# Binding a helix and loop on a chorismate mutase/prephenate dehydratase

How does a small protein grip a surface that is part ring, part charge and part bare backbone? That was the problem posed by this site on the bifunctional chorismate mutase/prephenate dehydratase from Hathewaya. Tyrosines and a histidine lay on a helix among lysines, and a nearby loop mixed greasy side chains with peptide groups available for hydrogen bonding.

The target sequence, possibly a single domain of the enzyme: MEDIKNIRREIDNIDKELVRIFEERLNLSLKVMEYKKERSLPILDKNREEQVIKQAKENLNNIKYEEYLEDFFTKLMEISKKVQYHVGYKE

The starting design, a 90-residue minibinder: SLRLKDMSDAQLEQHGKNFIELPVGLHDSATSSKEKRKLEKTAESFIKRYRAVVAKRSGDPDAIARLKQVVADQEAALAEKEAERKAAEQ

A model of the two together, with the target as the first chain:
């Protein structure tokens, strides 16, 4: 019996949720940009980025994933900045 | 969404500075010339629009001078990053 087909189906289901949440997070990133535009605030916030990683680590149950979680959120924030820059500037 | 022409002098100044700091950081992190060129093209488009809005501003001459300096800083940052990319491609 092929356990791999069942495992892949479970991954596919998880990926659907990841895409949904990814889109939601990007939309919120654009809202943050609009807020900062309206309030004359700097767009980059290193302290906030450090807090995001810290909170992600606190939510993590399996510590062996910690380094990979940090890589993931670092990339996710970089992607968010690219969207703010390339998509958000059109306003 | 707040448009450049509708911004106060303070909003326009900070927004313009944000569009120096953000693309510079992304350009420094980018690992491909294609990504760097895309960042530069977005910068060119934004600077063109931003400069046009600043050119039409009237009122507080000190605020206008600061806005013109932001434009100069934007153009200098773009030119510097383009030169760095082209030198690395050699």
């Amino acid at each position: 019996m092929e356990d791999i087909k069942n495992i892949r189906r479970e991954i596919d289901n998880i990926d659907k949720e990841l895409v949904r949440i990814f889109e939601e997070r990007l939309n919120l990133s654009l809202k943050v940009m609009e807020y900062k535009k309206e309030r004359s605030l700097p767009i980059l916030d290193k302290n906030r980025e450090e807090q995001v990683i810290k909170q992600a680590k606190e939510n993590l149950n399996n510590i062996k994933y910690e380094e990979y979680l940090e890589d993931f959120f670092t990339k996710l924030m970089e992607i968010s900045k690219k969207v703010q820059y390339h998509v958000g500037y059109k306003e | 969404s707040l448009r450049l022409k509708d911004m106060s002098d303070a909003q326009l100044e900070q927004h313009g500075k944000n569009f120096i700091e953000l693309p510079v950081g992304l350009h420094d992190s980018a690992t491909s010339s294609k990504e760097k060129r895309k960042l530069e093209k977005t910068a060119e488009s934004f600077i063109k629009r931003y400069r046009a809005v600043v050119a039409k501003r009237s009122g507080d001459p000190d605020a206008i001078a600061r806005l013109k300096q932001v434009v100069a800083d934007q153009e200098a940052a773009l030119a510097e990053k383009e030169a760095e990319r082209k030198a690395a491609e050699q």

Structures and binding changes alike were computed, not measured, and reflect how a structure prediction model judged each variant's interface. Every edit was made to the binder, and every variant was built on and compared with the incumbent, the best design up to that point.

## The second helix and the target's aromatic face

The first variant changed arginine 3 to tyrosine and glutamate 35 to tryptophan, and it came out far behind in the prediction. Arg3, in the binder's opening loop, had only grazed target Glu91, while Glu35, on its second helix, had formed a salt bridge with target Lys82. Tryptophan cannot supply that charge, a plausible cost, but the variant could not be placed reliably on the target.

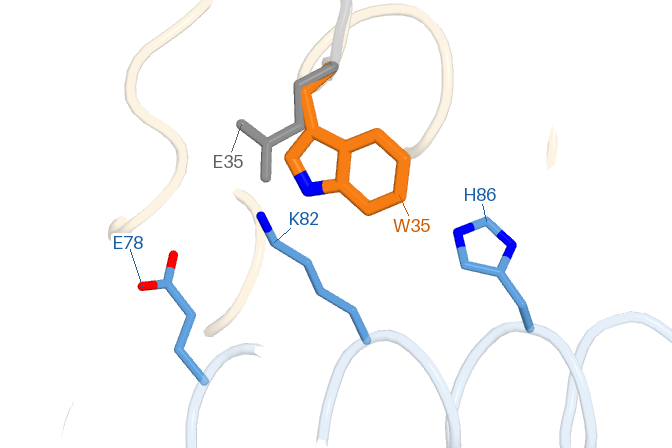
Glutamate 35 to tryptophan near target Glu78, Lys82 and His86, with the old side chain gray, the new one orange and the target's residues blue. Each close-up shows one of several predicted models, with close polar atoms joined by dashes; only those that persist from model to model count as bonds in the text.

Lysine 38 to tyrosine with leucine 39 to tryptophan was expected to reduce affinity sharply. Both of these second-helix residues had rested against target His86, and Leu39 also against target Tyr85. Two adjacent rings may have been too bulky, although no dependable binding geometry emerged to show it.

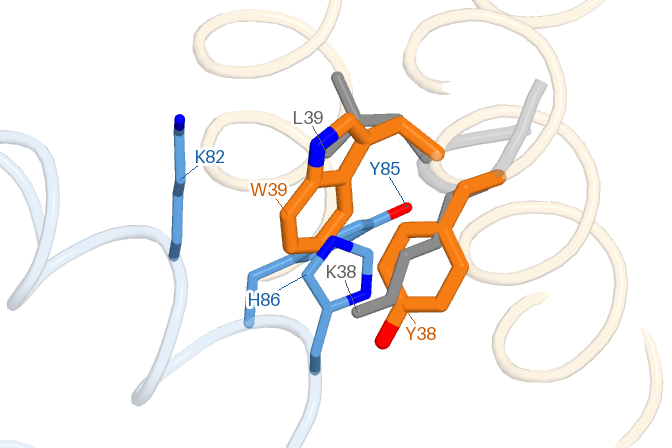
Lysine 38 to tyrosine and leucine 39 to tryptophan, laid onto the earlier design's pose beside target Lys82, Tyr85 and His86.

Pairing lysine 38 to tyrosine with arginine 49 to phenylalanine gave what was expected to be a much weaker binder. Arg49, farther along the helix, had lain against target Tyr89. Phenylalanine offers a ring but gives up charge and hydrogen bonding. With the docking uncertain, neither edit could be singled out.

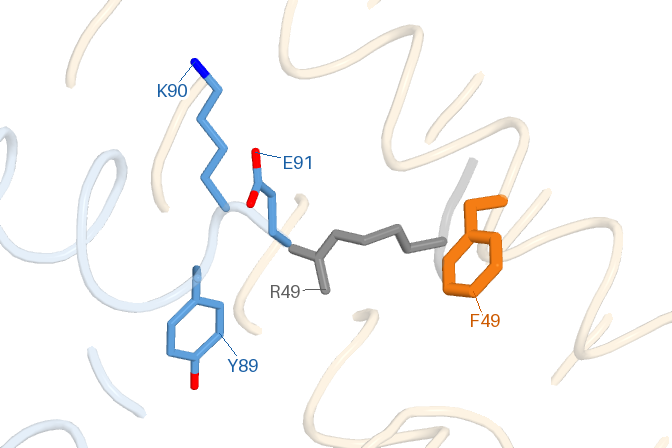
Arginine 49 to phenylalanine near target Tyr89, Lys90 and Glu91.

## The first helix and the edges of the site

Histidine 15 to arginine, alone, fell far behind in the prediction. His15, on the binder's first helix, had leaned on target Lys37. Arginine would bring a positive charge close to that lysine, so repulsion was one possibility, but there was no trustworthy complex to inspect.

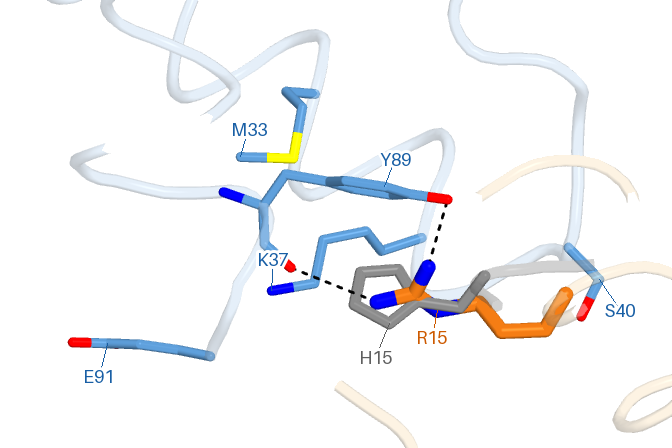
Histidine 15 to arginine among target Met33, Lys37, Tyr89 and Glu91.

Leucine 22 to aspartate together with serine 45 to glutamate was expected to reduce affinity greatly. Leu22, on the first helix, had nestled against target Ile43, Lys81 and Tyr85, while Ser45, on the second, had just brushed target Tyr89. The pair removed a hydrophobic contact and added two negative charges, and the binder's position became uncertain.

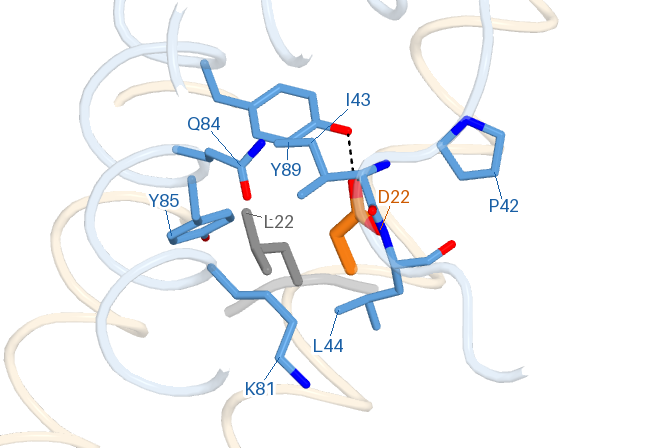
Leucine 22 to aspartate near target Ile43, Leu44, Lys81, Tyr85 and Tyr89.

With glutamate 21 to phenylalanine and phenylalanine 46 to leucine, the design was again expected to be a far weaker binder. Glu21 had touched Leu44 in the target's loop, and Phe46, on the second helix, had met target Tyr89. Losing that ring-to-ring contact may have mattered, but no credible arrangement was found for the variant.

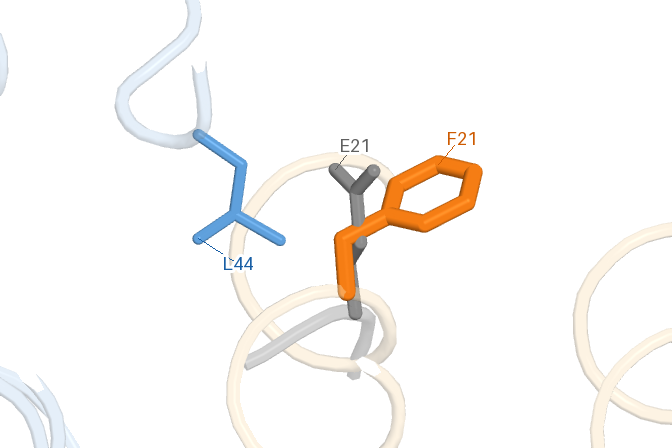
Glutamate 21 to phenylalanine beside target Leu44.

Leucine 22 to alanine came out far behind in the prediction. A methyl group could hardly span target Ile43, Lys81 and Tyr85 as leucine had, and it offered no hydrogen bonds in exchange. The complex was no longer well defined, suggesting that the starting design relied on this side chain.

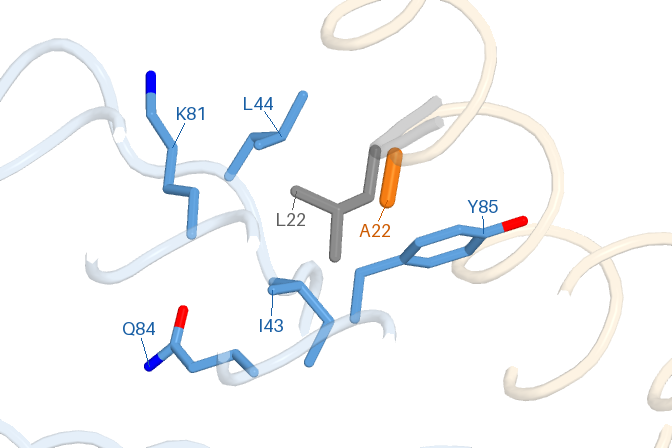
Leucine 22 to alanine near target Ile43, Lys81 and Tyr85.

Changing serine 1 to glutamine and glutamate 35 to arginine was expected to cut affinity severely. Ser1, at the binder's tip, had hydrogen-bonded to target Glu34 and Lys37, and the second edit reversed the charge facing target Lys82. Either could have hurt, and the modelled complex was too doubtful to read. The starting design remained the incumbent.

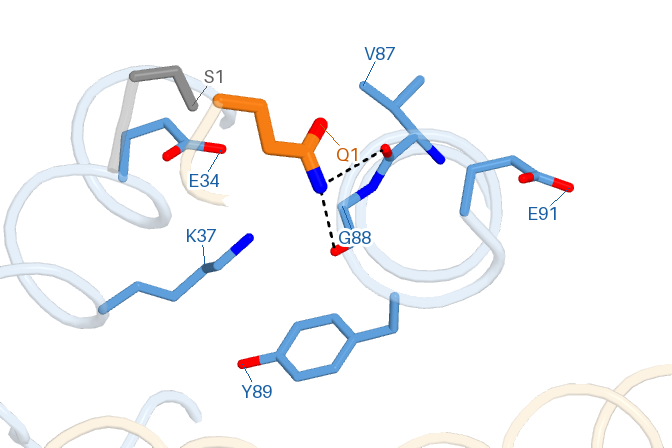
Serine 1 to glutamine near target Glu34, Lys37 and Glu91.

Histidine 15 to arginine, now with proline 23 to phenylalanine, came out ahead in the prediction. Arg15 still lay near the like charge of target Lys37, but it also reached target Tyr89 and hydrogen-bonded to the backbone of target Gly88. Phe23 met target Tyr85, as proline had.

Since Arg15 alone had fared badly, Phe23 made the difference in this pairing, although it was never tried by itself. A ring offers tyrosine a broader surface, and replacing proline restores a backbone hydrogen-bond donor, which may have steadied the first helix. Both edits were carried forward in the new incumbent.

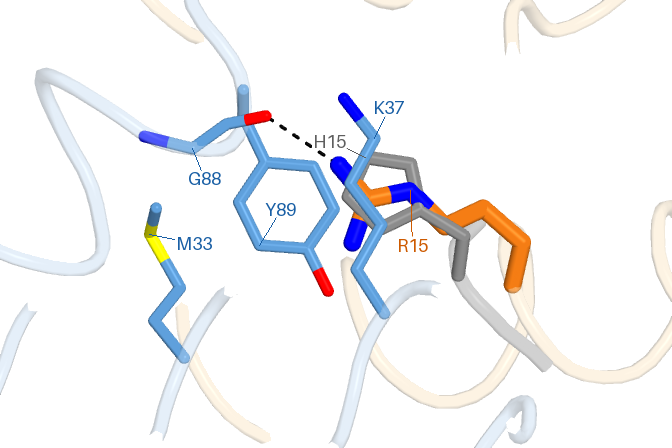
Histidine 15 to arginine with target Lys37, Gly88 and Tyr89.

## Around target Lys82, Tyr85 and Tyr89

Glutamate 35 to arginine, this time alone, was expected to reduce affinity. The salt bridge with target Lys82 gave way to two positive charges side by side. Glutamate had itself been close to target Glu78, but the attraction to the lysine apparently outweighed that repulsion.

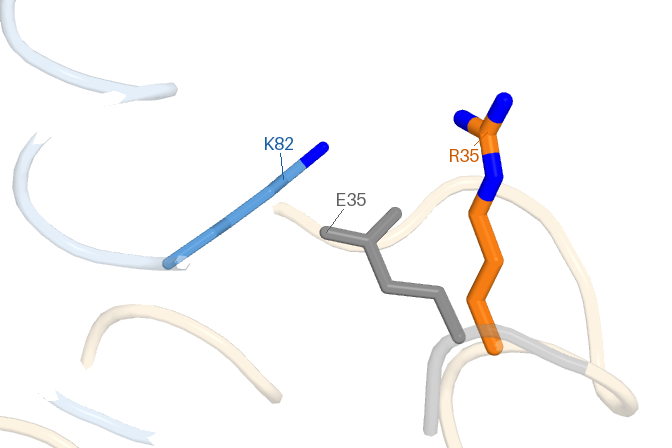
Glutamate 35 to arginine facing target Lys82.

Alanine 43 to methionine, on the second helix, landed far behind in the prediction. The residue's backbone hydrogen bond to target Tyr85 survived, and the longer side chain gained no contact, while binder Leu22 slipped off target Leu44. Crowding was possible, though the contacts did not explain so large a loss.

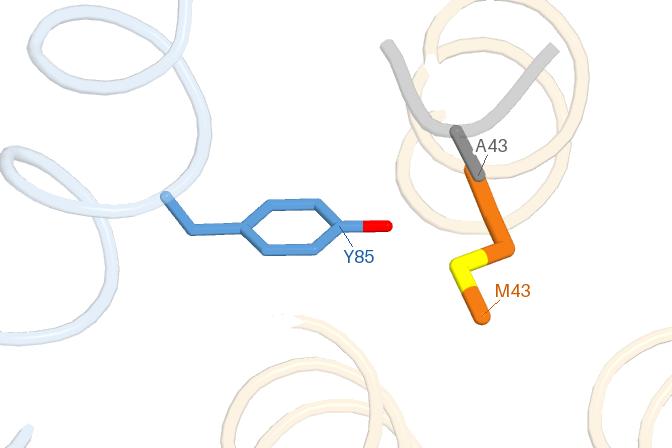
Alanine 43 to methionine beside target Tyr85.

The variant with leucine 2 to methionine and phenylalanine 46 to methionine was expected to be a much weaker binder. Position 2 lost its faint touch on target Lys37. Met46 still reached target Tyr89 and added Lys90, but binder Arg15 lost its bond to target Gly88. A flexible chain may have supported the tyrosine less well than a flat ring, though the edits were not separated.

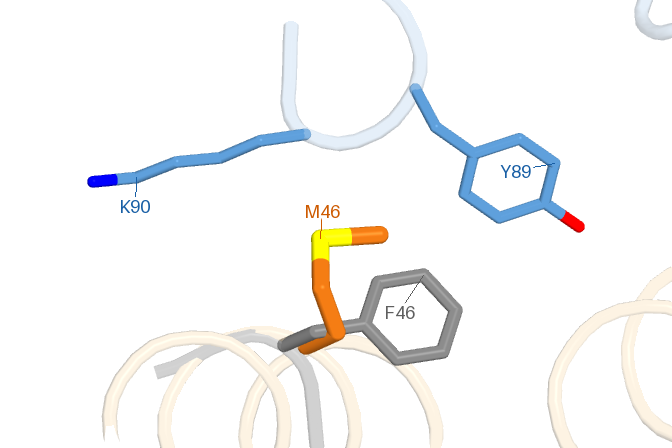
Phenylalanine 46 to methionine near target Tyr89 and Lys90.

Glutamate 21 to lysine with leucine 22 to valine came out about level in the prediction. Lys21 drew back from target Leu44, while Val22 kept leucine's contacts with target Ile43, Leu44 and Tyr85 and added Tyr89. Valine seemingly retained enough hydrophobic surface in this background. Neither edit was kept.

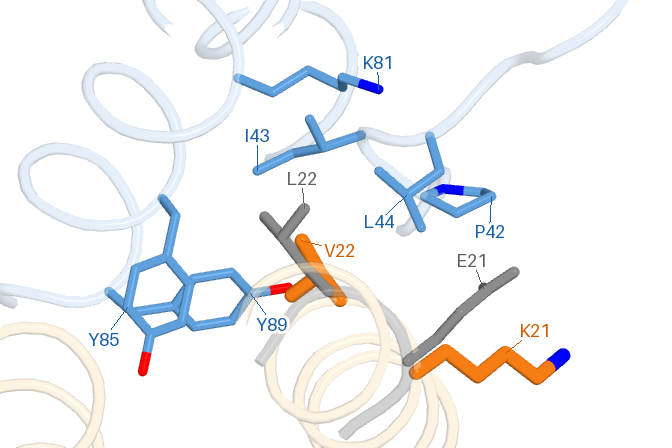
Glutamate 21 to lysine and leucine 22 to valine near target Ile43, Leu44, Tyr85 and Tyr89.

Phenylalanine 19 to methionine with lysine 38 to tyrosine was expected to enhance affinity. Met19, on the first helix, preserved the contacts with target Tyr85 and Tyr89, including a backbone hydrogen bond to the latter. Tyr38 took over lysine's contact with target His86, and the binder's Leu2 and Met7 regained their hold on target Lys37.

A ring may suit the histidine better than a lysine does, but Tyr38 had also appeared in two poorly rated variants, so the credit belonged to the pair. This became the incumbent.

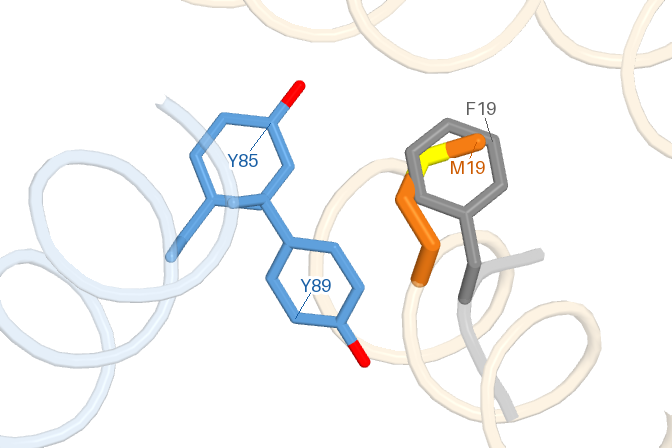
Phenylalanine 19 to methionine against target Tyr85 and Tyr89.

Phenylalanine 46 to leucine, on its own, finished far behind in the prediction. Leu46 touched target Tyr85 as well as Tyr89, yet binder Met19 lost Tyr85 and binder Arg15 lost its bond to target Gly88. Every replacement of Phe46 had now accompanied a large setback, suggesting that the ring's shape mattered beyond its greasiness.

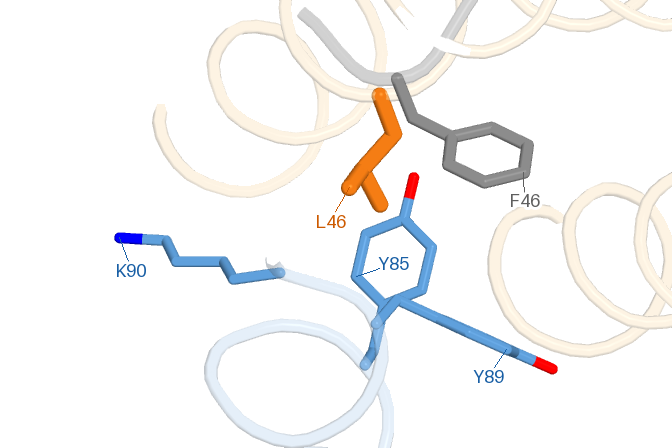
Phenylalanine 46 to leucine near target Tyr85, Tyr89 and Lys90.

## From target Lys37 along the loop and back to Tyr85

Methionine 7 to tyrosine, in the binder's opening loop, was expected to reduce affinity substantially. Methionine had lain against target Lys37, which tyrosine only skimmed. The hydrogen bonds from binder Ser1 and Leu2 to that part of the target vanished too, as though the stiffer ring had displaced the binder's tip.

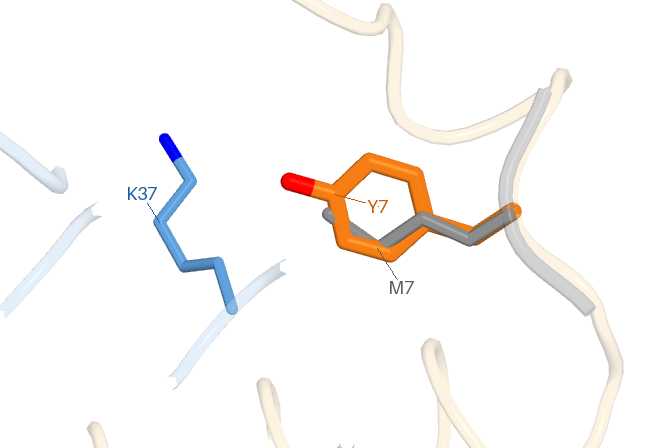
Methionine 7 to tyrosine beside target Lys37.

Leucine 22 to aspartate, now without a partner edit, was expected to be a stronger binder. Leucine had touched target Ile43, Lys81 and Tyr85. Aspartate instead sat against target Pro42, Ile43 and Tyr89, hydrogen-bonding to Tyr89 and to the backbone of Ile43 and Leu44. Binder Met7 and Gln11 lost contacts elsewhere.

A carboxylate can accept hydrogen bonds from a loop's exposed amide groups, which probably repaid the lost hydrophobic contact. The earlier aspartate variant had carried Glu45 and lacked the edits adopted since, and either difference might explain the reversal. Asp22 joined the incumbent.

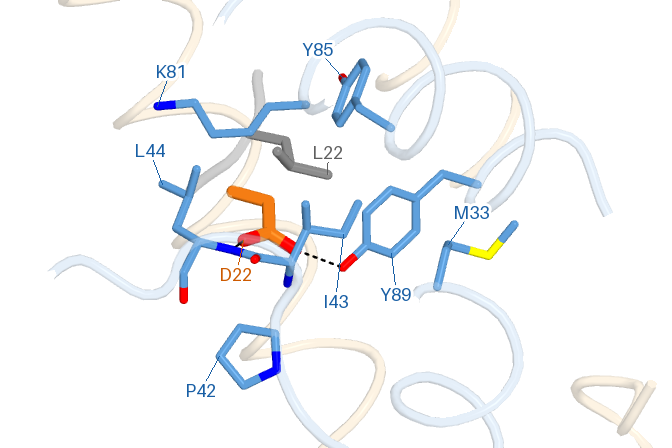
Leucine 22 to aspartate among target Pro42, Ile43, Leu44 and Tyr89.

Asparagine 18 to aspartate with leucine 39 to lysine dropped far behind in the prediction. Asn18, on the first helix, had hydrogen-bonded to the backbone of target Ser40, and Leu39 had covered part of target Tyr85. Aspartate lacks asparagine's side-chain donor, and lysine would bring positive charge near target Lys82. Both were plausible penalties, but the variant had no reliable placement.

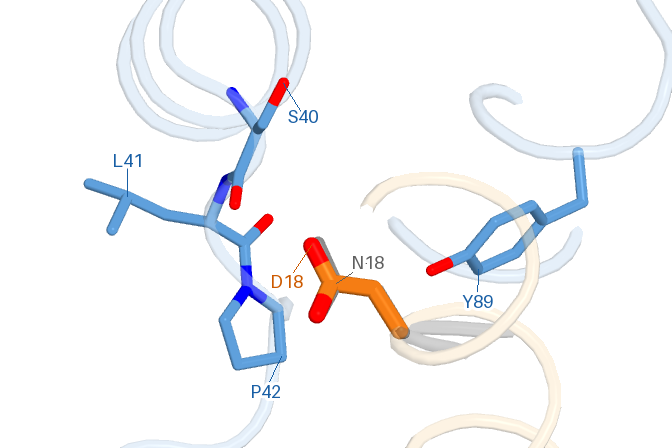
Asparagine 18 to aspartate, laid onto the earlier design's pose near target Ser40, Leu41, Pro42 and Tyr89.

Leucine 39 to methionine was expected to leave affinity essentially unchanged. Met39 kept both the side-chain contact and the backbone hydrogen bond with target Tyr85, and also reached target Lys82. One medium-sized hydrophobic residue apparently served as well as another, and the incumbent stood.

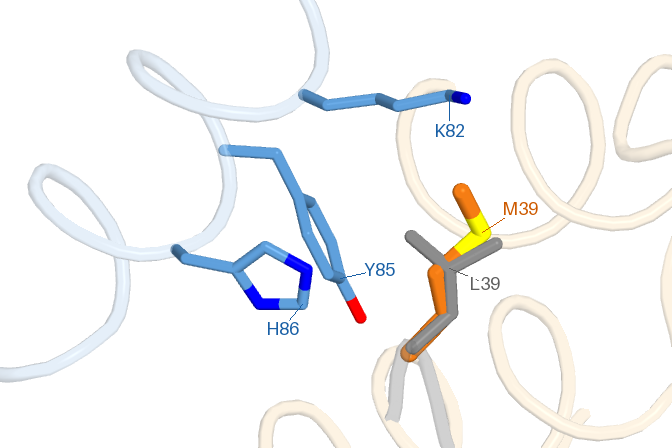
Leucine 39 to methionine near target Lys82, Tyr85 and His86.

## What the site asked of a binder

The best design overall carried Arg15, Met19, Asp22, Phe23 and Tyr38. It came out far ahead of the starting design in the prediction, with a confidently modelled interface.

Its sequence: SLRLKDMSDAQLEQRGKNMIEDFVGLHDSATSSKEKRYLEKTAESFIKRYRAVVAKRSGDPDAIARLKQVVADQEAALAEKEAERKAAEQ

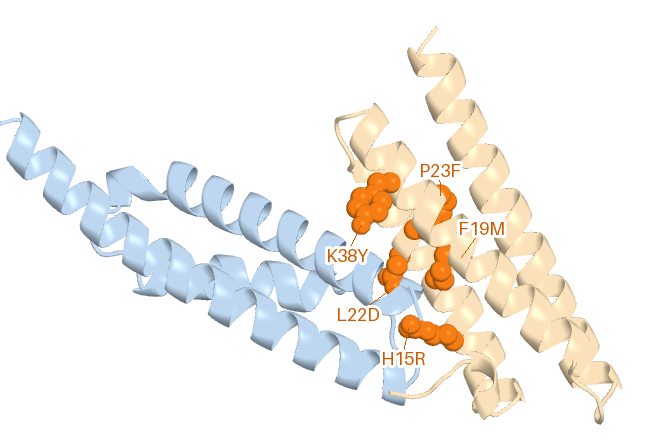
The whole final complex, with the target pale blue, the binder pale orange and the side chains that differ from the start as orange spheres.

The predictions favored a binder that enclosed the target's Tyr85, His86 and Tyr89 with rings and medium-sized hydrophobic groups. On the binder, that meant phenylalanine at 46, leucine or methionine at 39, and Thr42 touching all three, with a small alanine at 43. Phe23 with Arg15, and Met19 with Tyr38, were supported as pairs.

Around that core, the predictions favored polar partners. Binder Asp22 tied the backbone of the target's loop to target Tyr89, while binder Asn18 and Arg49 bonded to target backbone on either side. Target Lys82 was best met by an acid at binder position 35, and binder Ser1 held target Glu34 and Lys37.

The predictions argued against a positive charge at binder position 35, methionine at 43, tyrosine at 7, alanine at 22 and any loss of the ring at 46. They also favored judging each edit in context, since Arg15, Asp22 and Tyr38 all appeared in variants that fell far behind before they found a place in the best design.